Q: The target is a RelE/ParE family toxin from a Thalassolituus type II toxin-antitoxin system: MNGFRVSNAAMNDLRGVAACTERTWGGQQRRDYLRRIDETFHFLANNPSLGSHCDYIAADLRKYPCGSHVIYYELDATGIFVVRVLHREMDVSAEIG

The starting design is an antibody Fv: VH: QVQLLESGAVLARPGTSVKISCKASGFNFTSASLHWVKQRPGQGLEWIGGNYIGEGTTMYDPKFQGRVTITADTSTSTVFMELSSLRSEDTAVYYCARKDFGALAYWGQGTLVTVSS VL: DIQMTQSPSSLSASVGDRVTITCKASQDISKWVSWYQQKPEKAPKSLIYYADDLQDGVPSRFSGSGSGTDYTLTISSLQPEDFATYYCLQGFSYPRTFGGGTKVEIK

Backbone model:
């Protein structure tokens, strides 16, 4: 019964991902990519230790790649807490805040 | 339903040790981190330390390092806090709490420890 | 250690008032702040996590905001059950540190 919770900040990140993907690749690609991210959230909820530690950014933070993005999350008793979903080329220290 | 049930109140003498417990139910204990928080009478909250049970790691506030030991027993789903060399300023309520979402989301009812000379 | 300076230490307010409580961190904590309510003789109750995410079951009159070093808890229309002491907690680094608390009293 592992699940995930998405922060307000990560939900805003996902809205931006959706808009950018649709603008660049169209609505079908947007739907497919968001489904891939959602599937990755479920996967991480059941395998929360697979992400790499990001202690240099914040205590308890982990990261896991998904396509062109990186999912930043913490472990919870019932799965994961998704903190941010950022493009892999972004300066993470400048964006997490 | 999530529950954190703490052990009963303790009366102790200065210089002795106390060990209090926090029994967890309603969640996967080995996936959790459980933390201890001190509150002296009429005072604010103070983080003592935490136990990341699945990883087997423990973190302490330096102010308590050397006097406090936090342990877990997975067979009973129980976290313990032992505080040694007790002083009058250790008189406080001690809460256990489960961390979720970067926060202390679920709290026990607290254990009163009274240290009297 | 990161110090959390919470202000005011106490305030008096009437039912229906807008109440604002602030915490200032001694360094940038990147929204790793949570807020708690505590009534006398009771354990703290979690209200807000990650600066502005509302905990389940918490009324929508509670909100959080802020970034960097400056964070705010707001009660938009104070209710009788909101008279309590409020604390912030930083979760950016160890040791975790609480603010000093804000006692909200009836005027």
């Amino acid at each position: 019964m592992n699940g995930f919770r998405v922060s307000n900040a990560a939900m805003n990140d996902l809205r931006g991902v959706a808009a950018c993907t649709e603008r660049t690749w169209g609505g079908q690609q947007r739907r497919d990519y968001l489904r891939r991210i959602d599937e990755t959230f479920h996967f991480l909820a059941n395998n929360p230790s697979l992400g790499s530690h990001c202690d240099y950014i914040a205590a308890d933070l982990r990261k896991y790649p998904c396509g062109s993005h990186v999912i930043y999350y913490e472990l919870d008793a019932t799965g994961i807490f998704v903190v941010r979903v950022l493009h892999r080329e972004m300066d993470v220290s400048a964006e997490i805040g | 339903q999530v529950q954190l049930l703490e052990s009963g109140a303790v009366l102790a003498r200065p210089g002795t040790s106390v060990k209090i417990s926090c029994k967890a139910s309603g969640f996967n204990f080995t996936s959790a981190s459980l933390h201890w928080v001190k509150q002296r009478p009429g005072q604010g909250l103070e983080w003592i330390g935490g136990n990341y049970i699945g990883e087997g790691t423990t973190m302490y506030d330096p102010k308590f390092q050397g006097r406090v030991t936090i342990t877990a027993d997975t067979s009973t789903s129980t976290v313990f806090m032992e505080l040694s060399s007790l002083r009058s300023e250790d008189t406080a309520v001690y809460y256990c709490a489960r961390k979720d979402f970067g926060a202390l989301a679920y709290w026990g009812q607290g254990t009163l420890v009274t240290v009297s000379s | 250690d990161i110090q959390m300076t919470q202000s005011p230490s106490s305030l008096s307010a009437s039912v229906g008032d807008r109440v604002t409580i602030t915490c200032k961190a001694s360094q940038d904590i990147s929204k790793w702040v949570s807020w708690y309510q505590q009534k006398p003789e009771k354990a703290p109750k979690s209200l807000i996590y990650y600066a502005d995410d509302l905990q389940d079951g918490v009324p929508s009159r509670f909100s959080g905001s802020g970034s960097g070093t400056d964070y705010t808890l707001t009660i938009s229309s104070l209710q009788p059950e909101d008279f309590a002491t409020y604390y912030c907690l930083q979760g950016f680094s160890y040791p975790r540190t609480f603010g000093g608390g804000t006692k909200v009293e009836i005027k």

How does it sit?

A: With each chain numbered sequentially, heavy-chain K99 and light-chain R96 form salt bridges with target D60. Heavy-chain F101 and light-chain Y49 and Y50 gather around target F81. All structures and outcomes here are computed predictions, unverified by measurement.

Q: Heavy-chain Y52 hydrogen-bonds to target D60, and heavy-chain F101 lies against target R5, D76 and F81. Judge Y52R+F101L: does binding drop?

A: No, predicted binding climbs, making this candidate the template for further mutations. R52 forms a salt bridge with target D60, while L101 still covers target R5 and F81. Either charge pairing or the slimmer side chain could help.

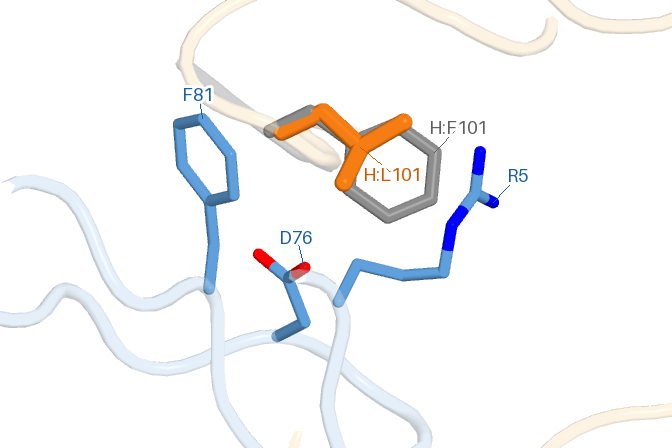
Heavy-chain F101L, old side chain gray and new orange, with target R5, D76 and F81 in blue. These views use one predicted model apiece and draw its polar contacts as dashes; only those that persist from model to model count as bonds in the text.

Q: Light-chain S30 touches target I96, D53 hydrogen-bonds to target N8, and F92 rests on target I57 and A58. Would S30G+D53Y+F92Y bind weaker or stronger?

A: Far weaker, by prediction. No reliable pose emerges, so contacts cannot explain why.

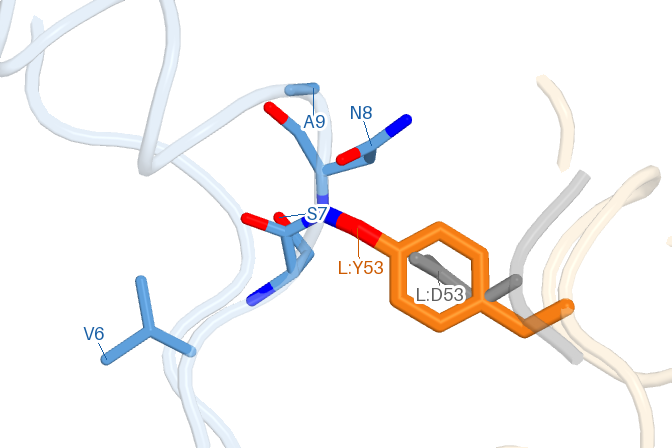
Light-chain D53Y with target S7 and N8.

Q: Heavy-chain S31 meets target A77, and G102 grazes target E74 and F81. Does S31R+G102S enhance affinity?

A: Yes, predicted affinity is enhanced, and this becomes the template. R31 hydrogen-bonds to target N2 and the A45 backbone and reaches P48, while S102 hydrogen-bonds to target E74. Both plausibly supply missing polar partners.

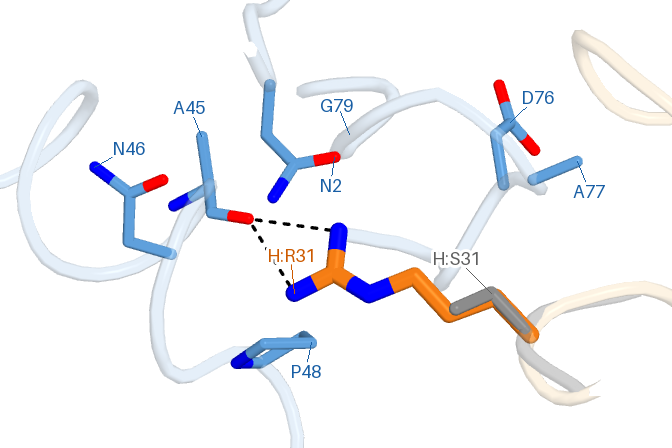
Heavy-chain S31R with target N2, A45, P48 and A77.

Q: Heavy-chain R52 engages target D60 and the A59 backbone, and R98 touches target A77. Does R52S+R98L undermine the template?

A: No, it keeps pace in the predictions, and the template stays. Both positions lose steady contact, and target R5 trades light-chain partners for heavy-chain D100. The R52 salt bridge appears dispensable.

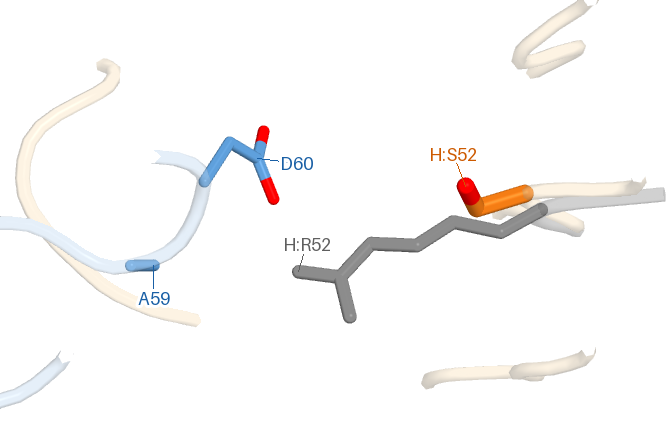
Heavy-chain R52S with target A59 and D60.

Q: Heavy-chain R52 pairs with target D60, and L101 covers target R5 and F81. Judge R52E+L101E: does binding drop?

A: Yes, predicted binding drops. E101 gains a salt bridge to target R5 but sits near target D76, while E52 faces target D60. Repulsion probably outweighs the gain.

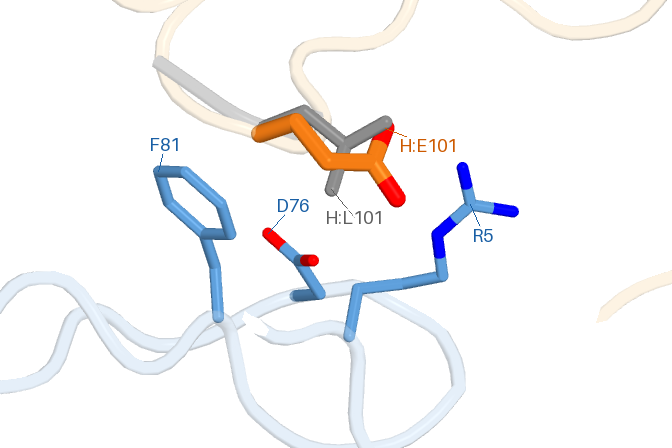
Heavy-chain L101E with target R5, D76 and F81.

Q: Heavy-chain L101 and light-chain Y49 both contact target R5 and F81. Would L101F+Y49E bind weaker or stronger?

A: Far weaker is the expectation. E49 pairs with target R5 but leaves F81, the phenylalanine shifts toward target E74 and V83, and heavy-chain S102 loses its hydrogen bond. A salt bridge seemingly cannot repay the disturbed packing.

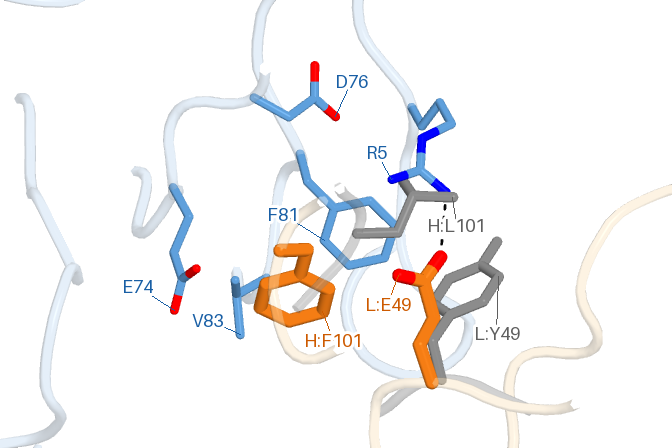
Heavy-chain L101F and light-chain Y49E with target R5, E74, F81 and V83.

Q: Heavy-chain F27 touches target A77, heavy-chain S102 bonds to target E74, and light-chain Y94 bonds to target D60. Does F27L+S102R+Y94H enhance affinity?

A: No, computed affinity is greatly diminished. R102 forms a salt bridge with target E74, but L27 loses contact and H94 lets go of target D60. The bulky arginine may also displace its neighbours.

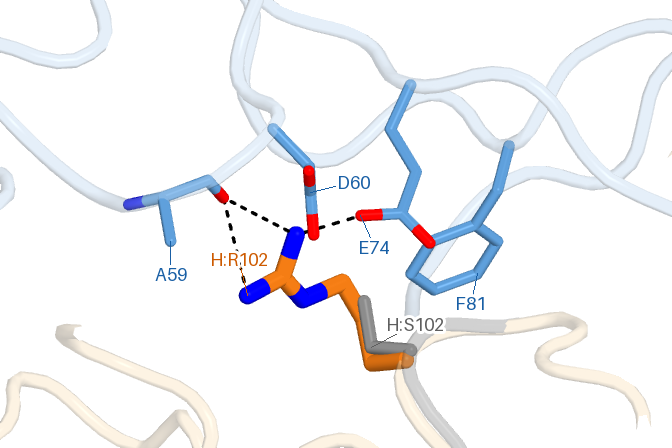
Heavy-chain S102R with target A59, E74 and F81.

Q: Heavy-chain R52 pairs with target D60, heavy-chain K99 bridges target D60 and E74, and light-chain D53 bonds to target N8. Does R52K+K99Y+D53S undermine the template?

A: Yes, severely, in the predictions. There is no trustworthy pose to inspect, though removing a positive charge between two acids is a plausible cause.

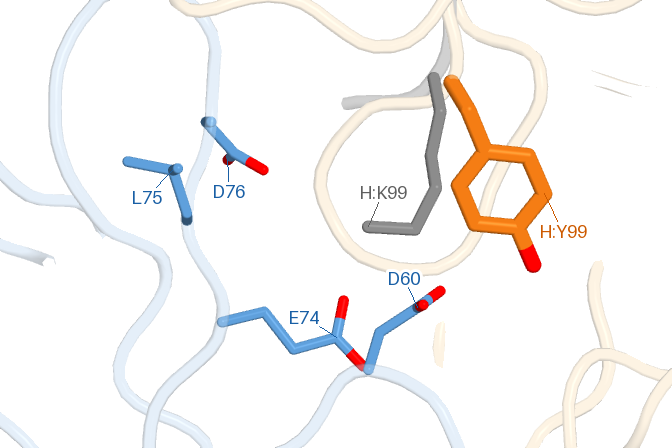
Heavy-chain K99Y, laid onto the earlier pose, with target D60 and E74.

Q: Heavy-chain D100 sits against target D76. Light-chain W32 contacts target A58, L61, E74, V83 and I96, and light-chain F92 covers target I57 and A58. Judge D100E+W32F+F92A: does binding drop?

A: No, modelled binding climbs, and this becomes the template. E100 reaches a hydrogen bond with target T78, F32 retains target A58, L61 and V83, and A92 keeps a backbone bond to target A59. Heavy-chain R31 adds bonds to the target's D76 and G79 backbones. The new hydrogen bonds may outweigh the lost contacts.

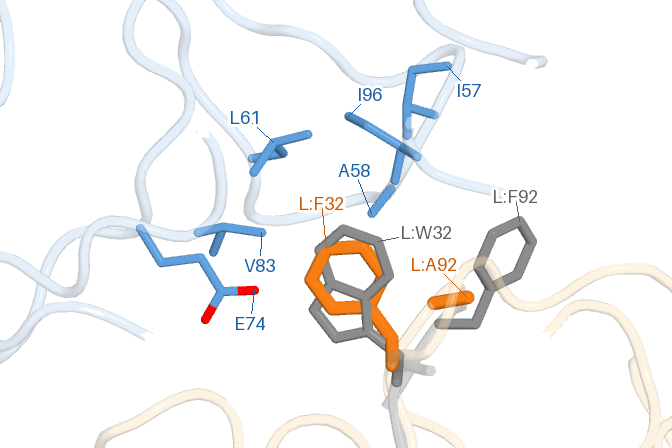
Light-chain W32F+F92A with target I57, A58, L61 and V83.

Q: Heavy-chain S102 bonds to target E74. Light-chain Y50 covers target S7, F81 and V83, and D53 bonds to target N8. Would S102L+Y50H+D53E bind weaker or stronger?

A: Weaker, by prediction. L102 offers packing but no hydrogen bond, H50 only skims the surface, and E53 loses the bond to target N8's side chain. Extra hydrophobic contact apparently fails to compensate.

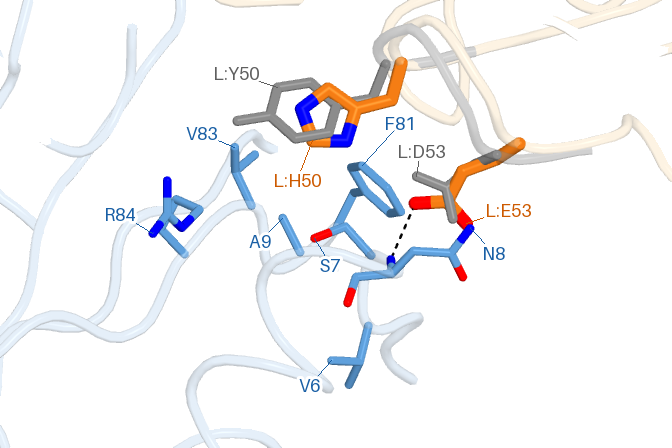
Light-chain Y50H+D53E with target S7, N8, F81 and V83.

Q: Heavy-chain R98 brushes target A77 and T78, and light-chain D28 grazes target G97. Does R98K+D28A enhance affinity?

A: No, predicted affinity is comparable, so the template stays. K98 scarcely reaches target A77 and A28 has no lasting contact, suggesting both are peripheral.

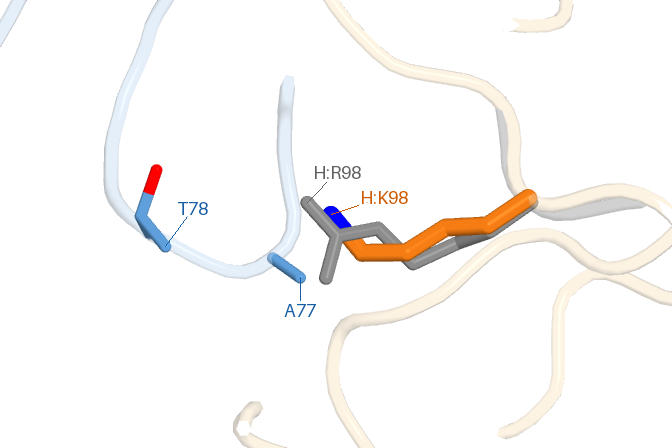
Heavy-chain R98K with target A77 and T78.

Q: Heavy-chain S102 and light-chain Y49 flank target F81, bonding to target E74 and R5 respectively. Does S102D+Y49L undermine the template?

A: Yes, predicted binding falls sharply. L49 still touches target F81 but lacks the hydrogen-bonding hydroxyl. D102 loses steady contact, perhaps repelled by target E74.

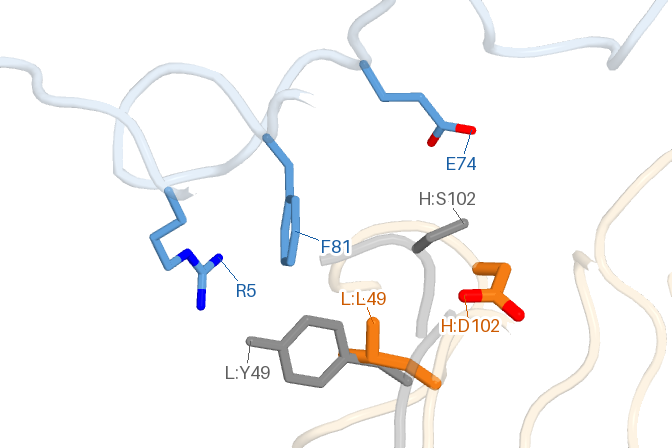
Light-chain Y49L and heavy-chain S102D with target R5, E74 and F81.

Q: Light-chain S30 touches target I96, and Y94 contacts target A59 and D60. Judge S30Y+Y94Q: does binding drop?

A: No, computed binding holds steady, and the template is unchanged. Y30 spreads across target I57, S93 and I96, while Q94 keeps only target A59. Gain and loss may cancel.

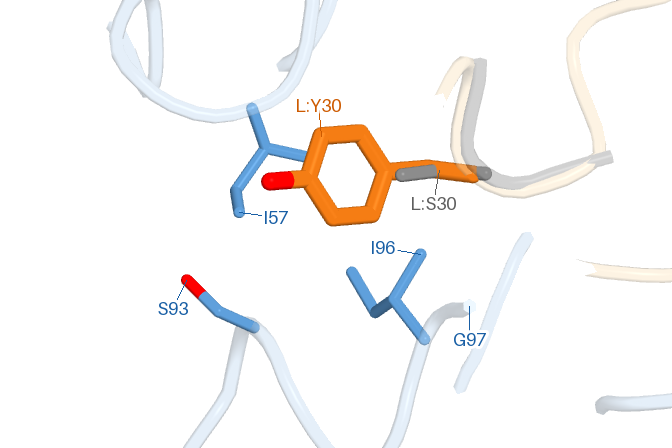
Light-chain S30Y with target I57, S93 and I96.

Q: Heavy-chain A32 grazes target A77, heavy-chain L101 covers target R5 and F81, and light-chain A92 bonds to target A59's backbone. Would A32S+L101G+A92Y bind weaker or stronger?

A: It is expected to be weaker. S32 changes little and Y92 adds contacts with target I57 and A58, but G101 keeps only its backbone bond to target D76. Heavy-chain K99 also loses its salt bridge to target D60. Stripping away the leucine's packing probably contributes.

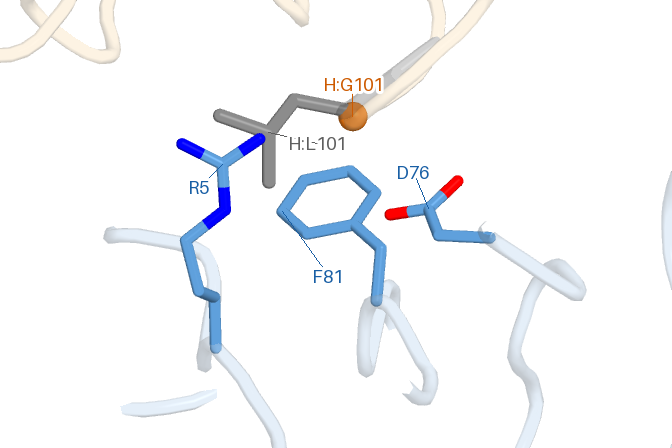
Heavy-chain L101G with target R5, D76 and F81.

Q: Heavy-chain F27 brushes target A77, and E100 contacts target D76 and T78. Does F27L+E100W enhance affinity?

A: No, predicted affinity is diminished. L27 stays marginal, while W100 lies against target R5 and D76 and still bonds to T78. However, heavy-chain R31 and L101 lose hydrogen bonds to target D76, so the large ring may unsettle the loops.

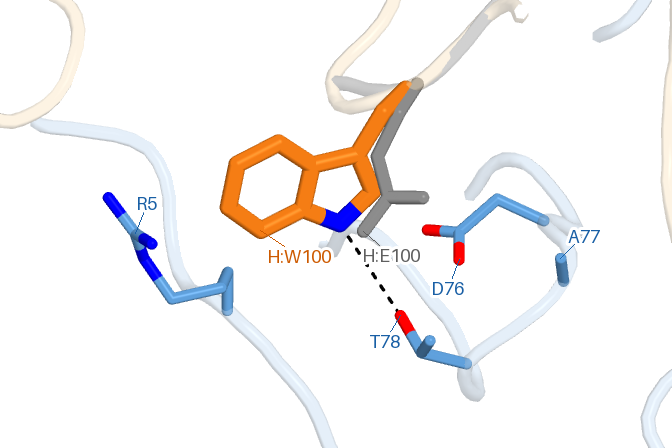
Heavy-chain E100W with target R5, D76 and T78.

Q: Which design is best overall?

A: The template carrying heavy-chain S31R+Y52R+D100E+F101L+G102S and light-chain W32F+F92A, predicted to bind far better than the start: VH: QVQLLESGAVLARPGTSVKISCKASGFNFTRASLHWVKQRPGQGLEWIGGNRIGEGTTMYDPKFQGRVTITADTSTSTVFMELSSLRSEDTAVYYCARKELSALAYWGQGTLVTVSS VL: DIQMTQSPSSLSASVGDRVTITCKASQDISKFVSWYQQKPEKAPKSLIYYADDLQDGVPSRFSGSGSGTDYTLTISSLQPEDFATYYCLQGASYPRTFGGGTKVEIK

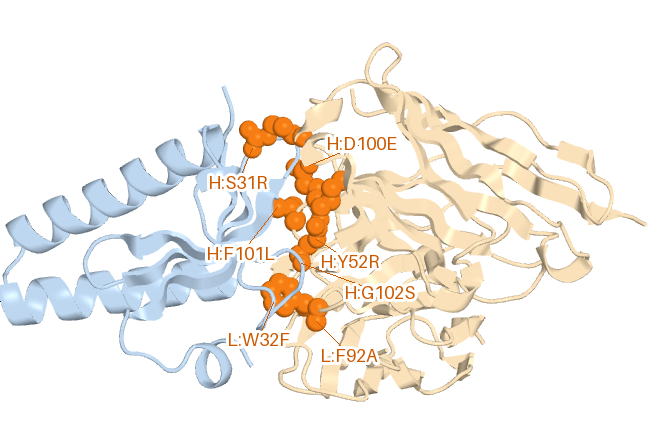
The final complex, target pale blue and binder pale orange, with mutated side chains as orange spheres.

Q: What does this target want from a binder?

A: The predictions favor positive charge around target D60 and E74, supplied by heavy-chain K99 and light-chain R96, with heavy-chain R52 apparently optional. Around target F81 and V83, they favor leucine at heavy-chain 101 and aromatic rings at light-chain 32, 49 and 50.

They also favor hydrogen-bonding side chains of suitable reach: long heavy-chain R31 for the target backbone, heavy-chain E100 for target T78, small heavy-chain S102 for target E74, and light-chain D53 for target N8.

They disfavor acids at heavy-chain 52, 101 and 102, bulk at heavy-chain 100 and 102, glycine at heavy-chain 101, and replacing light-chain Y49, Y50 or D53. Every candidate combines mutations, so each single-position preference remains an inference.